# Tuning a minibinder against a DUF4259 protein

The target was a DUF4259 domain-containing protein from Actinomycetes. Its binding site combined a largely hydrophobic helical surface with many acidic side chains, both on the helices and in nearby loops.

Target sequence: MGTWGPGNFDDDTVADGLSAITDDLIAKIAEVFADEDDDTELQPDEWGGSMAPAWLEILTDIASAGRVGATFPSRSTLEEWRDRYVRVWDEYIDELEPDDDYRIERRQVIVSTFDRAVSLARERES

The starting design was a 64-residue minibinder with an N-terminal loop and two helices.

Starting sequence: RYRRRELTERQRERRRRYGPMDRAELMLYLQIAEFLVYDAAPPGEREAVRERFRRYRAAVEALA

In silico complex, binder last:
Amino acid sequence: MGTWGPGNFDDDTVADGLSAITDDLIAKIAEVFADEDDDTELQPDEWGGSMAPAWLEILTDIASAGRVGATFPSRSTLEEWRDRYVRVWDEYIDELEPDDDYRIERRQVIVSTFDRAVSLARERES
Amino acid sequence: RYRRRELTERQRERRRRYGPMDRAELMLYLQIAEFLVYDAAPPGEREAVRERFRRYRAAVEALA
């Protein structure tokens, strides 16, 4: 039983609870990427492909608050996920005949989402 | 926007199987994320944090 301040997040028990939340988010994202030989889950109109960037954005928001206990994927894992996701997206998105503006703007959101997570992981490792 | 193809049988199955639970978990984790980001934000940025998370919640509600 450890505490280091009066805040709600200055407690080992709460830190463990936060770890459980971030571990669950990591596991949900990792499941989308689990099959290295089959990109189907990552396609832009699949449930997993739609959810993974949203889960990652939420995970990154939680971890960016800087509370003790938040776990986060390694920089190298995130770079591998980013590169694969963007490649699959680029290969398949035009099959969906997107509006030109959507295609451009969505890609920027995807890249920005992963790059933000990579930057946070880099900070955590330095 | 896109969407010109009927969903495949696999896609329909995954949406039925995972959709309701993933939507509920998104709402929960968005509430937790908003609390943490708001608490950490400088006072001048807090209104922007509320607006951002209001938009997120609206997007999740539209997944129904």
């Amino acid at each position: 039983m450890g505490t280091w301040g009066p805040g709600n997040f200055d407690d080992d028990t709460v830190a463990d609870g936060l770890s459980a939340i971030t571990d669950d988010l990591i596991a949900k994202i990792a499941e989308v990427f689990a099959d290295e030989d089959d990109d189907t889950e990552l396609q832009p109109d699949e449930w997993g492909g739609s959810m993974a960037p949203a889960w990652l954005e939420i995970l990154t928001d939680i971890a960016s608050a800087g509370r003790v206990g938040a776990t986060f994927p390694s920089r190298s894992t995130l770079e591998e996920w980013r590169d694969r996701y963007v490649r699959v997206w680029d290969e398949y998105i035009d099959e969906l005949e997107p509006d030109d503006d959507y295609r451009i703007e969505r890609r920027q959101v995807i890249v920005s989402t992963f790059d933000r997570a990579v930057s946070l992981a880099r900070e955590r490792e330095s | 926007r896109y969407r010109r193809r009927e969903l495949t049988e696999r896609q329909r199955e995954r949406r039925r199987r995972y959709g309701p639970m993933d939507r509920a978990e998104l709402m929960l984790y968005l509430q937790i994320a908003e609390f943490l980001v708001y608490d950490a934000a400088p006072p001048g940025e807090r209104e922007a944090v509320r607006e951002r998370f209001r938009r997120y919640r609206a997007a999740v509600e539209a997944l129904a």

Each candidate was made by mutating the best design so far. All structures were computed, and every binding outcome was a prediction from a modeled interface, with nothing measured.

## 1. Y2→K and F53→I

According to the model, Y2→K with F53→I likely diminished binding. In the binder's N-terminal loop, Y2 had hydrogen-bonded to the backbone of target P44 and nestled against I93, L96, P98 and Y102. F53, in helix 2, had only grazed target D61. The candidate could not be placed reliably, so its contacts were unknown. Losing the tyrosine ring was a plausible cause, though neither mutation was tested alone.

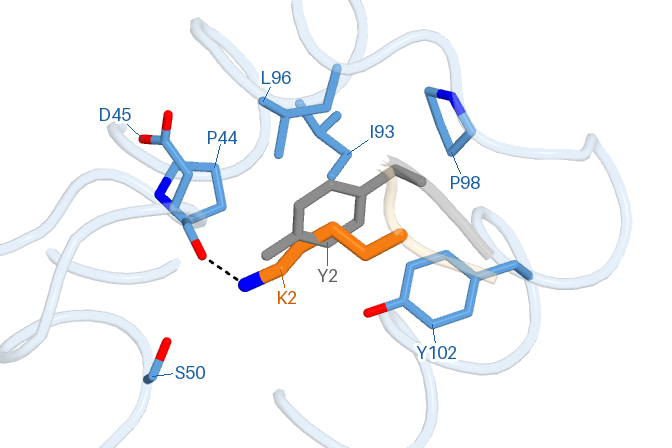
Y2→K with target residues including P44, L96, P98 and Y102, showing the old side chain in gray, the new one in orange and the target's residues in blue. Only one of the repeated predictions is pictured each time, with dashes for its possible hydrogen bonds; the discussion ignores those that don't recur across predictions.

## 2. Y56→K

In the presence of Y56→K, predicted binding appeared greatly enhanced. The tyrosine in helix 2 had rested against target E57 and hydrogen-bonded to it. Lysine formed salt bridges with both E57 and D61 of the target, suggesting that a flexible, positive side chain suited this acidic pair better than a neutral ring. The mutation was carried forward.

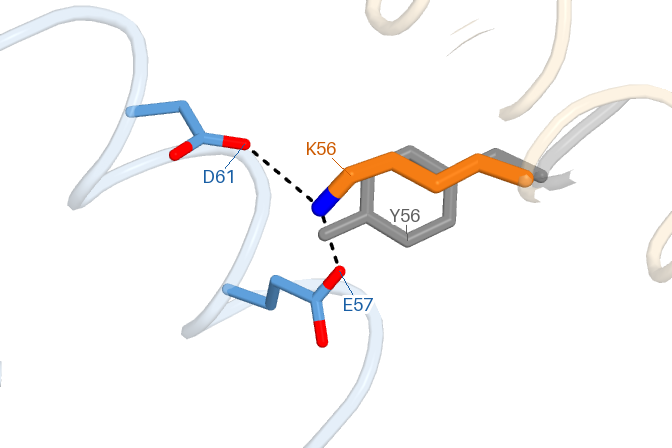
Y56→K beside target E57 and D61.

## 3. Q11→T

With the binder carrying Q11→T, affinity was expected to fall. This helix 1 glutamine had hydrogen-bonded to target D45 and E46, while threonine reached only E46. Binder R15 also lost its hydrogen bond to the D45 backbone. Threonine was probably too short to engage this acidic loop fully.

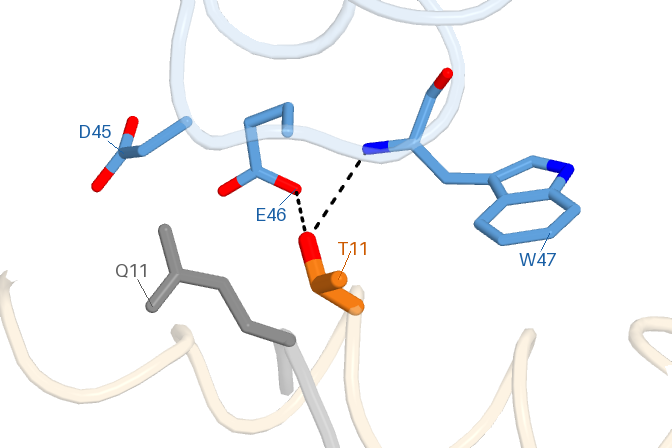
Q11→T beside target D45, E46 and W47.

## 4. T8→S

The T8→S variant's modeled engagement with the target likely faded. Neither residue made a lasting target contact from this loop position just before helix 1. Elsewhere, binder R5 gained a salt bridge to target D45, and binder R52 approached the similarly charged target R116. These mixed changes did not clearly explain the result.

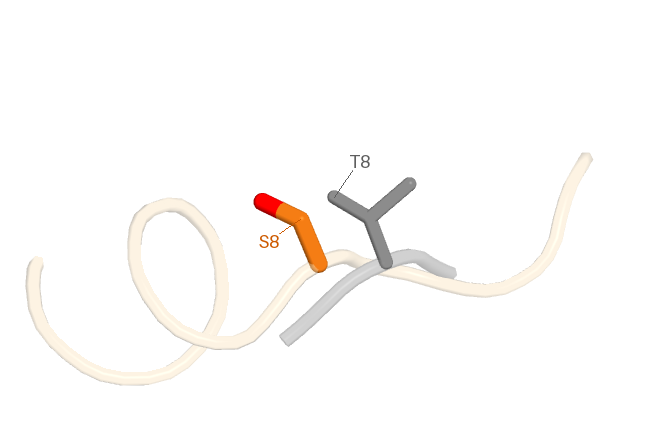
T8→S, with no target residue near enough to draw.

## 5. R1→W and G19→I

Compared with the best design so far, the binder carrying R1→W and G19→I showed a loss of predicted affinity. At the N-terminus, tryptophan kept the backbone-to-backbone hydrogen bond with target D99 but lost the other bond to that residue. In helix 1, isoleucine pressed against target W47, which glycine had only brushed. The added packing did not yield a net benefit, and either mutation could have been responsible.

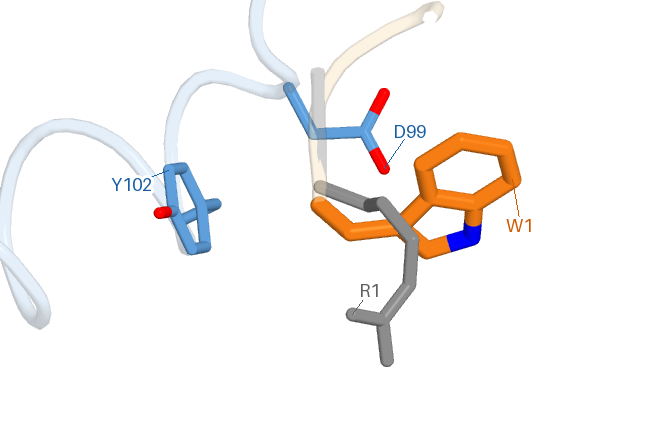
R1→W beside target D99 and Y102.

## 6. D22→E and Y29→F

The model indicated that D22→E with Y29→F, both in helix 1, likely diminished binding sharply. Glutamate preserved the hydrogen bond to target W47 but lost contact with W55. Phenylalanine gained packing against target W55 and I58 but, lacking a hydroxyl, gave up the hydrogen bond to D24. Binder R14 also lost its salt bridge to target E41. Well-placed polar groups may have mattered more here than added hydrophobic contact.

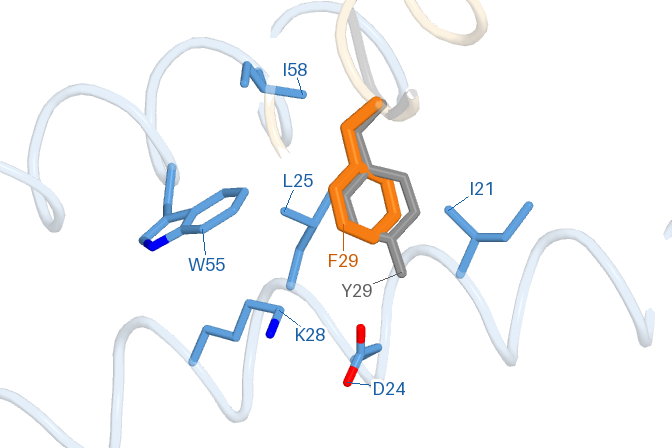
Y29→F among target I21, D24, L25, K28, W55 and I58.

## 7. L26→V

With L26→V present, modeled binding appeared diminished. Leucine had reached from helix 1 to target M51 and W55, whereas valine touched only W55. Binder Y29 picked up contact with W55, apparently without compensating. Valine is shorter and branches close to the backbone, which may have suited both the pocket and the helix less well.

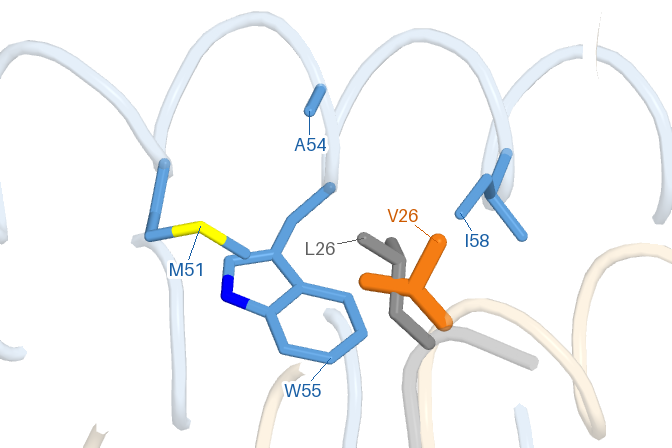
L26→V near target M51, A54, W55 and I58.

## 8. R1→G and M27→R

Once the binder carried R1→G and M27→R, its affinity was predicted to rise. Glycine kept the N-terminal hydrogen bonds to target D99, which needed only the binder's backbone. Position 27 in helix 1 had no persistent target contact before or after. The new arginine might have complemented the target's overall negative charge, but the contacts did not explain the gain or single out either mutation. Both were carried forward alongside Y56→K.

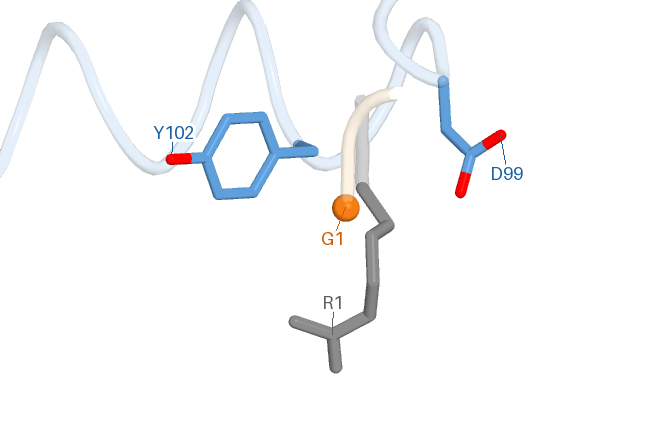
R1→G beside target D99 and Y102.

## 9. T8→S and D22→L

For the variant with T8→S and D22→L, predicted engagement faded markedly. Loop position 8 still made no stable target contact. In helix 1, D22 had formed a salt bridge with target K28 and a hydrogen bond with W47. Leucine kept the packing against target W47, M51 and W55 but could make neither polar bond, a likely cost on top of any from serine.

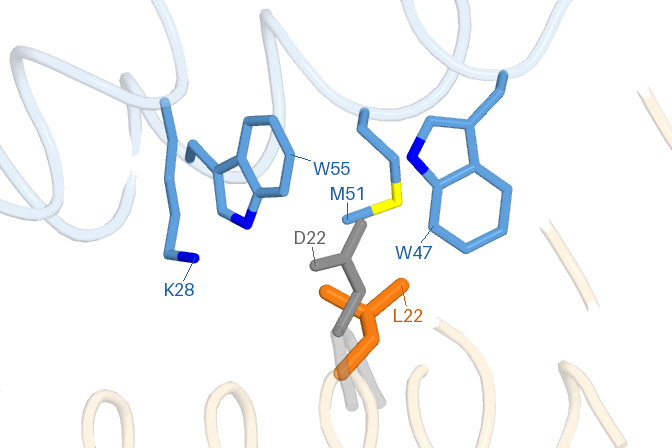
D22→L among target K28, W47, M51 and W55.

## 10. D22→L and R57→K

Relative to the best design so far, the binder with D22→L and R57→K showed a large loss of computed affinity. Leucine again gave up the polar bonds to target K28 and W47, and binder G1 lost a hydrogen bond to target D99. Position 57 in helix 2 made no consistent target contact with either side chain, so suspicion fell mainly on the leucine.

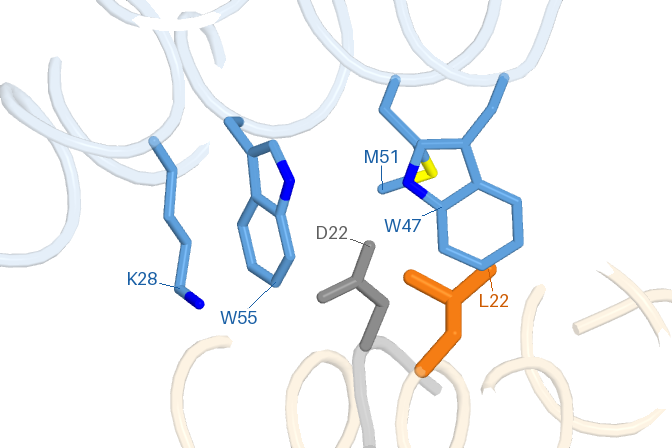
D22→L with target K28, W47, M51 and W55 around it.

## 11. Q11→R and F35→L

From what the model said, Q11→R with F35→L likely weakened binding. Both sat in helix 1. Arginine replaced a hydrogen bond to target E46 with a salt bridge, and leucine still touched target F9, though without an aromatic ring. Farther away, binder R52 lost its salt bridge to target D61. That loss or a poorer fit at either mutated position may have outweighed the new charge pair.

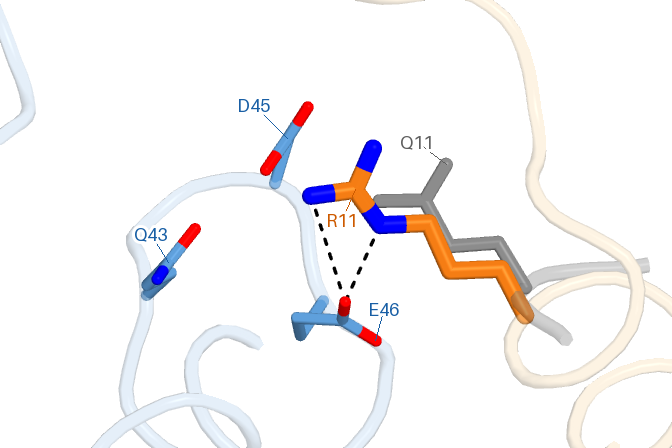
Q11→R beside target Q43, D45 and E46.

## 12. R10→P and R14→E

In the presence of R10→P and R14→E, predicted binding appeared greatly diminished. Early in helix 1, R10 had formed salt bridges with target E41 and E46, and R14 with E41. Proline held no lasting contact, while glutamate leaned on target W47 and placed its negative charge near E46. Attraction had probably given way to repulsion, and proline may also have disturbed the helix.

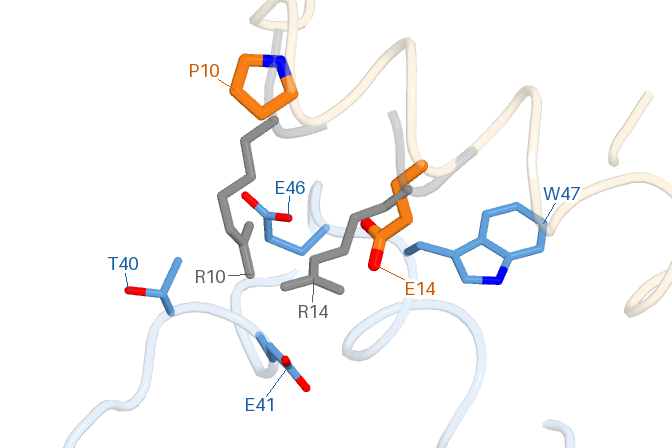
R10→P and R14→E near target T40, E41, E46 and W47.

## 13. D22→L

With the binder carrying D22→L alone, affinity was expected to fall steeply. Leucine lay against target M51 and W55 but lost the salt bridge to K28 and the contacts with W47. Binder R5 also lost its bridge to target E95. This candidate isolated the mutation shared by candidates 9 and 10, and suggested that the position needed aspartate's polar bonds despite its hydrophobic neighbors.

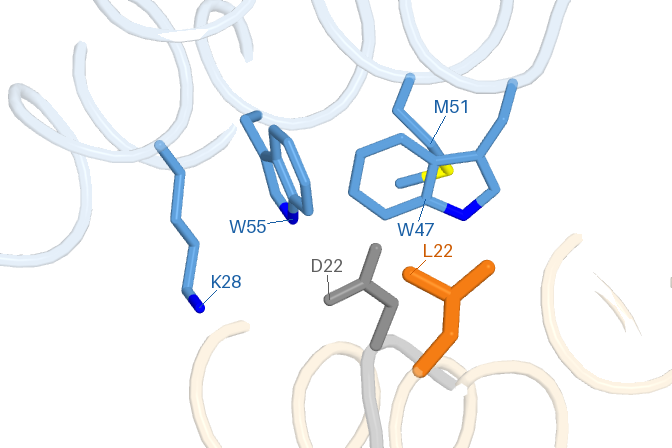
D22→L beside target K28, W47, M51 and W55.

## 14. R5→W

The R5→W variant's engagement likely faded substantially in the model. From the N-terminal loop, arginine had formed salt bridges with target D45 and E95. Tryptophan instead hydrogen-bonded to the E95 backbone and lay against target L96. These neutral contacts seemed a poor substitute for a positive charge linking two acidic parts of the site.

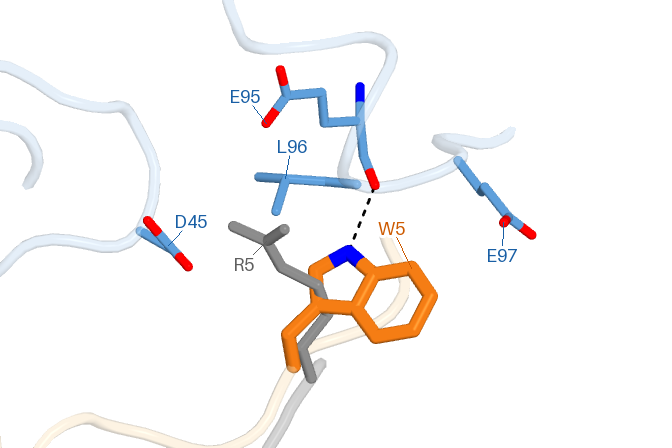
R5→W near target D45, E95, L96 and E97.

## 15. I32→V

In comparison to the best design so far, the binder carrying I32→V showed essentially no change in predicted affinity. The helix 1 isoleucine had only skimmed target I21 and I62, and valine settled against both. Binder Q11 gained hydrogen bonds to target D45, while binder R5 lost its bridge to target E95. These shifts may have balanced out, and the mutation was not kept.

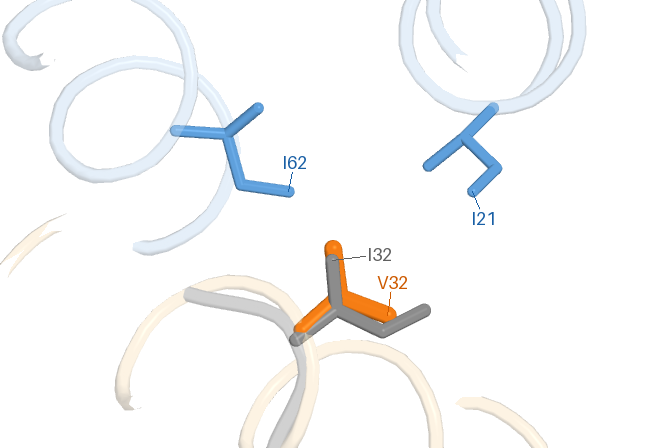
I32→V beside target I21 and I62.

## 16. G1→R and F53→L

By the model's account, G1→R with F53→L likely diminished binding a great deal. Restoring the N-terminal arginine left the backbone bonds to target D99 intact. In helix 2, F53 had rested against target D61, a contact that leucine did not maintain. Binder R5 also lost its bridge to target E95. The missing ring may have mattered, but its effect could not be separated from undoing part of candidate 8.

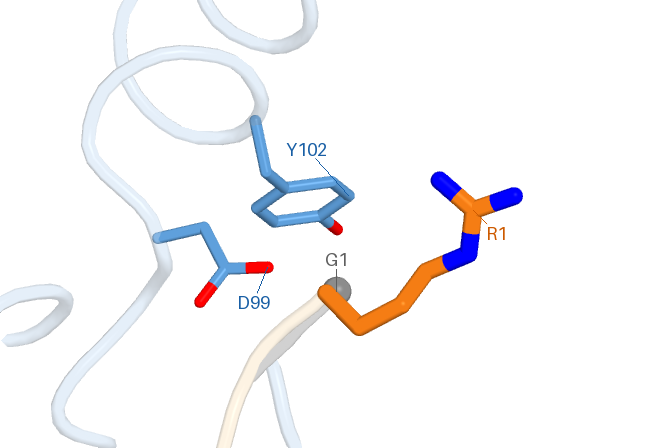
G1→R beside target D99 and Y102.

## 17. R10→Y and A33→F

With R10→Y and A33→F in helix 1, computed binding appeared far weaker. R10 had paired with target E41 and E46, and the small A33 had fitted against target I62. No dependable arrangement of the new complex emerged. Lost charge and crowding by the phenylalanine ring were both reasonable guesses at the cause.

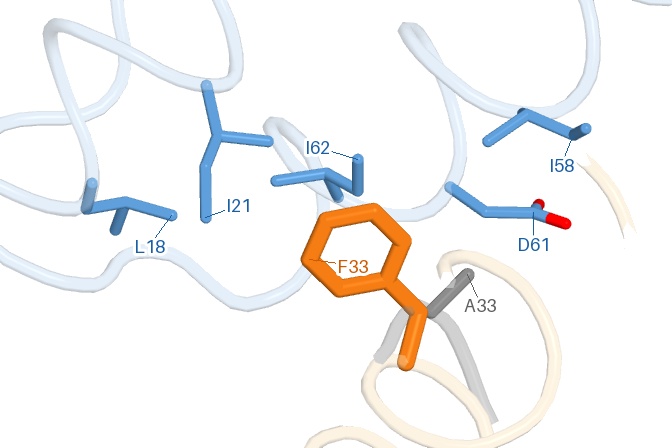
A33→F near target L18, I21, I58, D61 and I62.

## 18. L26→I and L63→E

When the binder carried L26→I and L63→E, its affinity was predicted to fall. In helix 1, isoleucine retained contact with target M51 and W55 and added I58. Position 63, in the C-terminal tail, had no regular target contact either way. The contacts did not explain the decline. Like valine in candidate 7, isoleucine branches near the backbone and may have suited the helix less well, but the added negative charge could also have contributed.

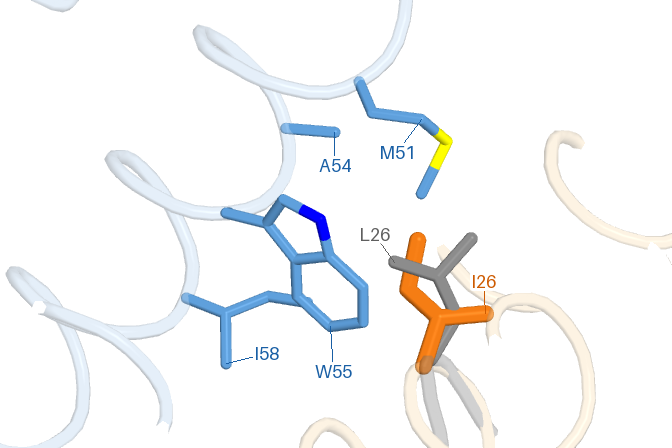
L26→I near target M51, A54, W55 and I58.

## 19. I32→L

The I32→L variant's modeled engagement likely remained steady. Leucine made fuller contact with target I21 and I62 than isoleucine had, just as valine did. This helix 1 position seemed to accept similar aliphatic side chains without rewarding closer packing, and isoleucine stayed.

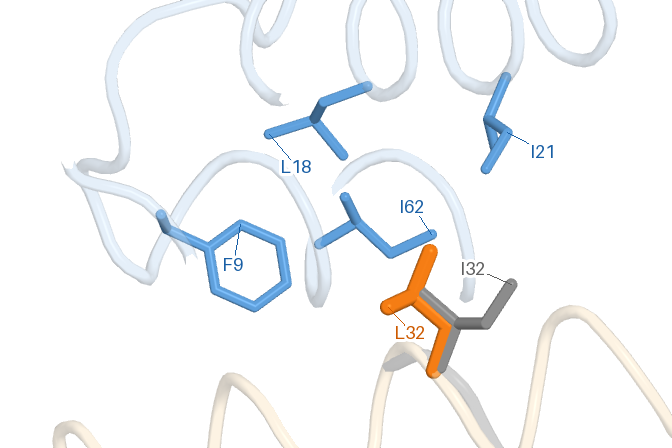
I32→L near target F9, L18, I21 and I62.

## The final design

The overall best was candidate 8, which carried R1→G, M27→R and Y56→K. It was predicted to bind far better than the starting design, and its interface was modeled with confidence.

Final sequence: GYRRRELTERQRERRRRYGPMDRAELRLYLQIAEFLVYDAAPPGEREAVRERFRRKRAAVEALA

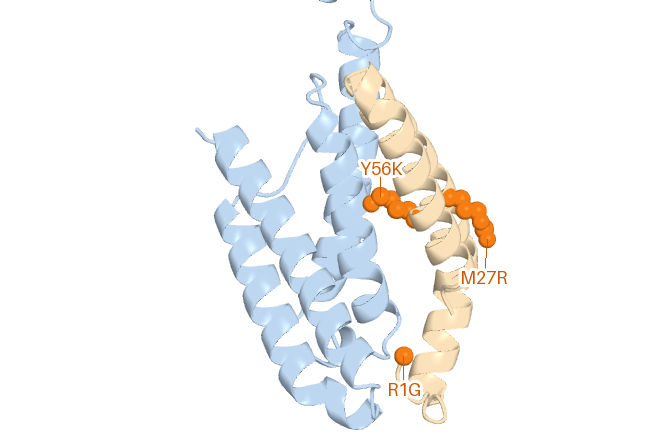
The final complex, with the target in pale blue, the binder in pale orange and the side chains that differ from the start as orange spheres.

## What this target wants from a binder

The predictions favored positive side chains facing the target's acidic clusters. Single mutations gave the clearest evidence, supporting lysine at binder position 56 for target E57 and D61, and arginine at 5 for target D45 and E95. Paired mutations also pointed to keeping binder R10 and R14 near target E41 and E46.

Along helix 1, the model favored specific polar groups: aspartate at 22 for target K28 and W47, glutamine at 11 for target E46 and, less certainly, tyrosine at 29 for target D24. For packing, it preferred leucine at 26 against target M51 and W55, while position 32 accepted isoleucine, valine or leucine. Aromatic rings at 2 and 53 and a small residue at 33 looked worth keeping, though none was changed alone. Glycine at 1 and arginine at 27 helped as a pair, and threonine outperformed serine at 8, all without a clear contact explanation.

The predictions argued against removing the binder's salt-bridging arginines, placing an acid near target E46, or replacing binder D22 with a hydrophobic residue such as leucine. Candidates that traded salt bridges or hydrogen bonds for hydrophobic packing repeatedly fared worse in the model.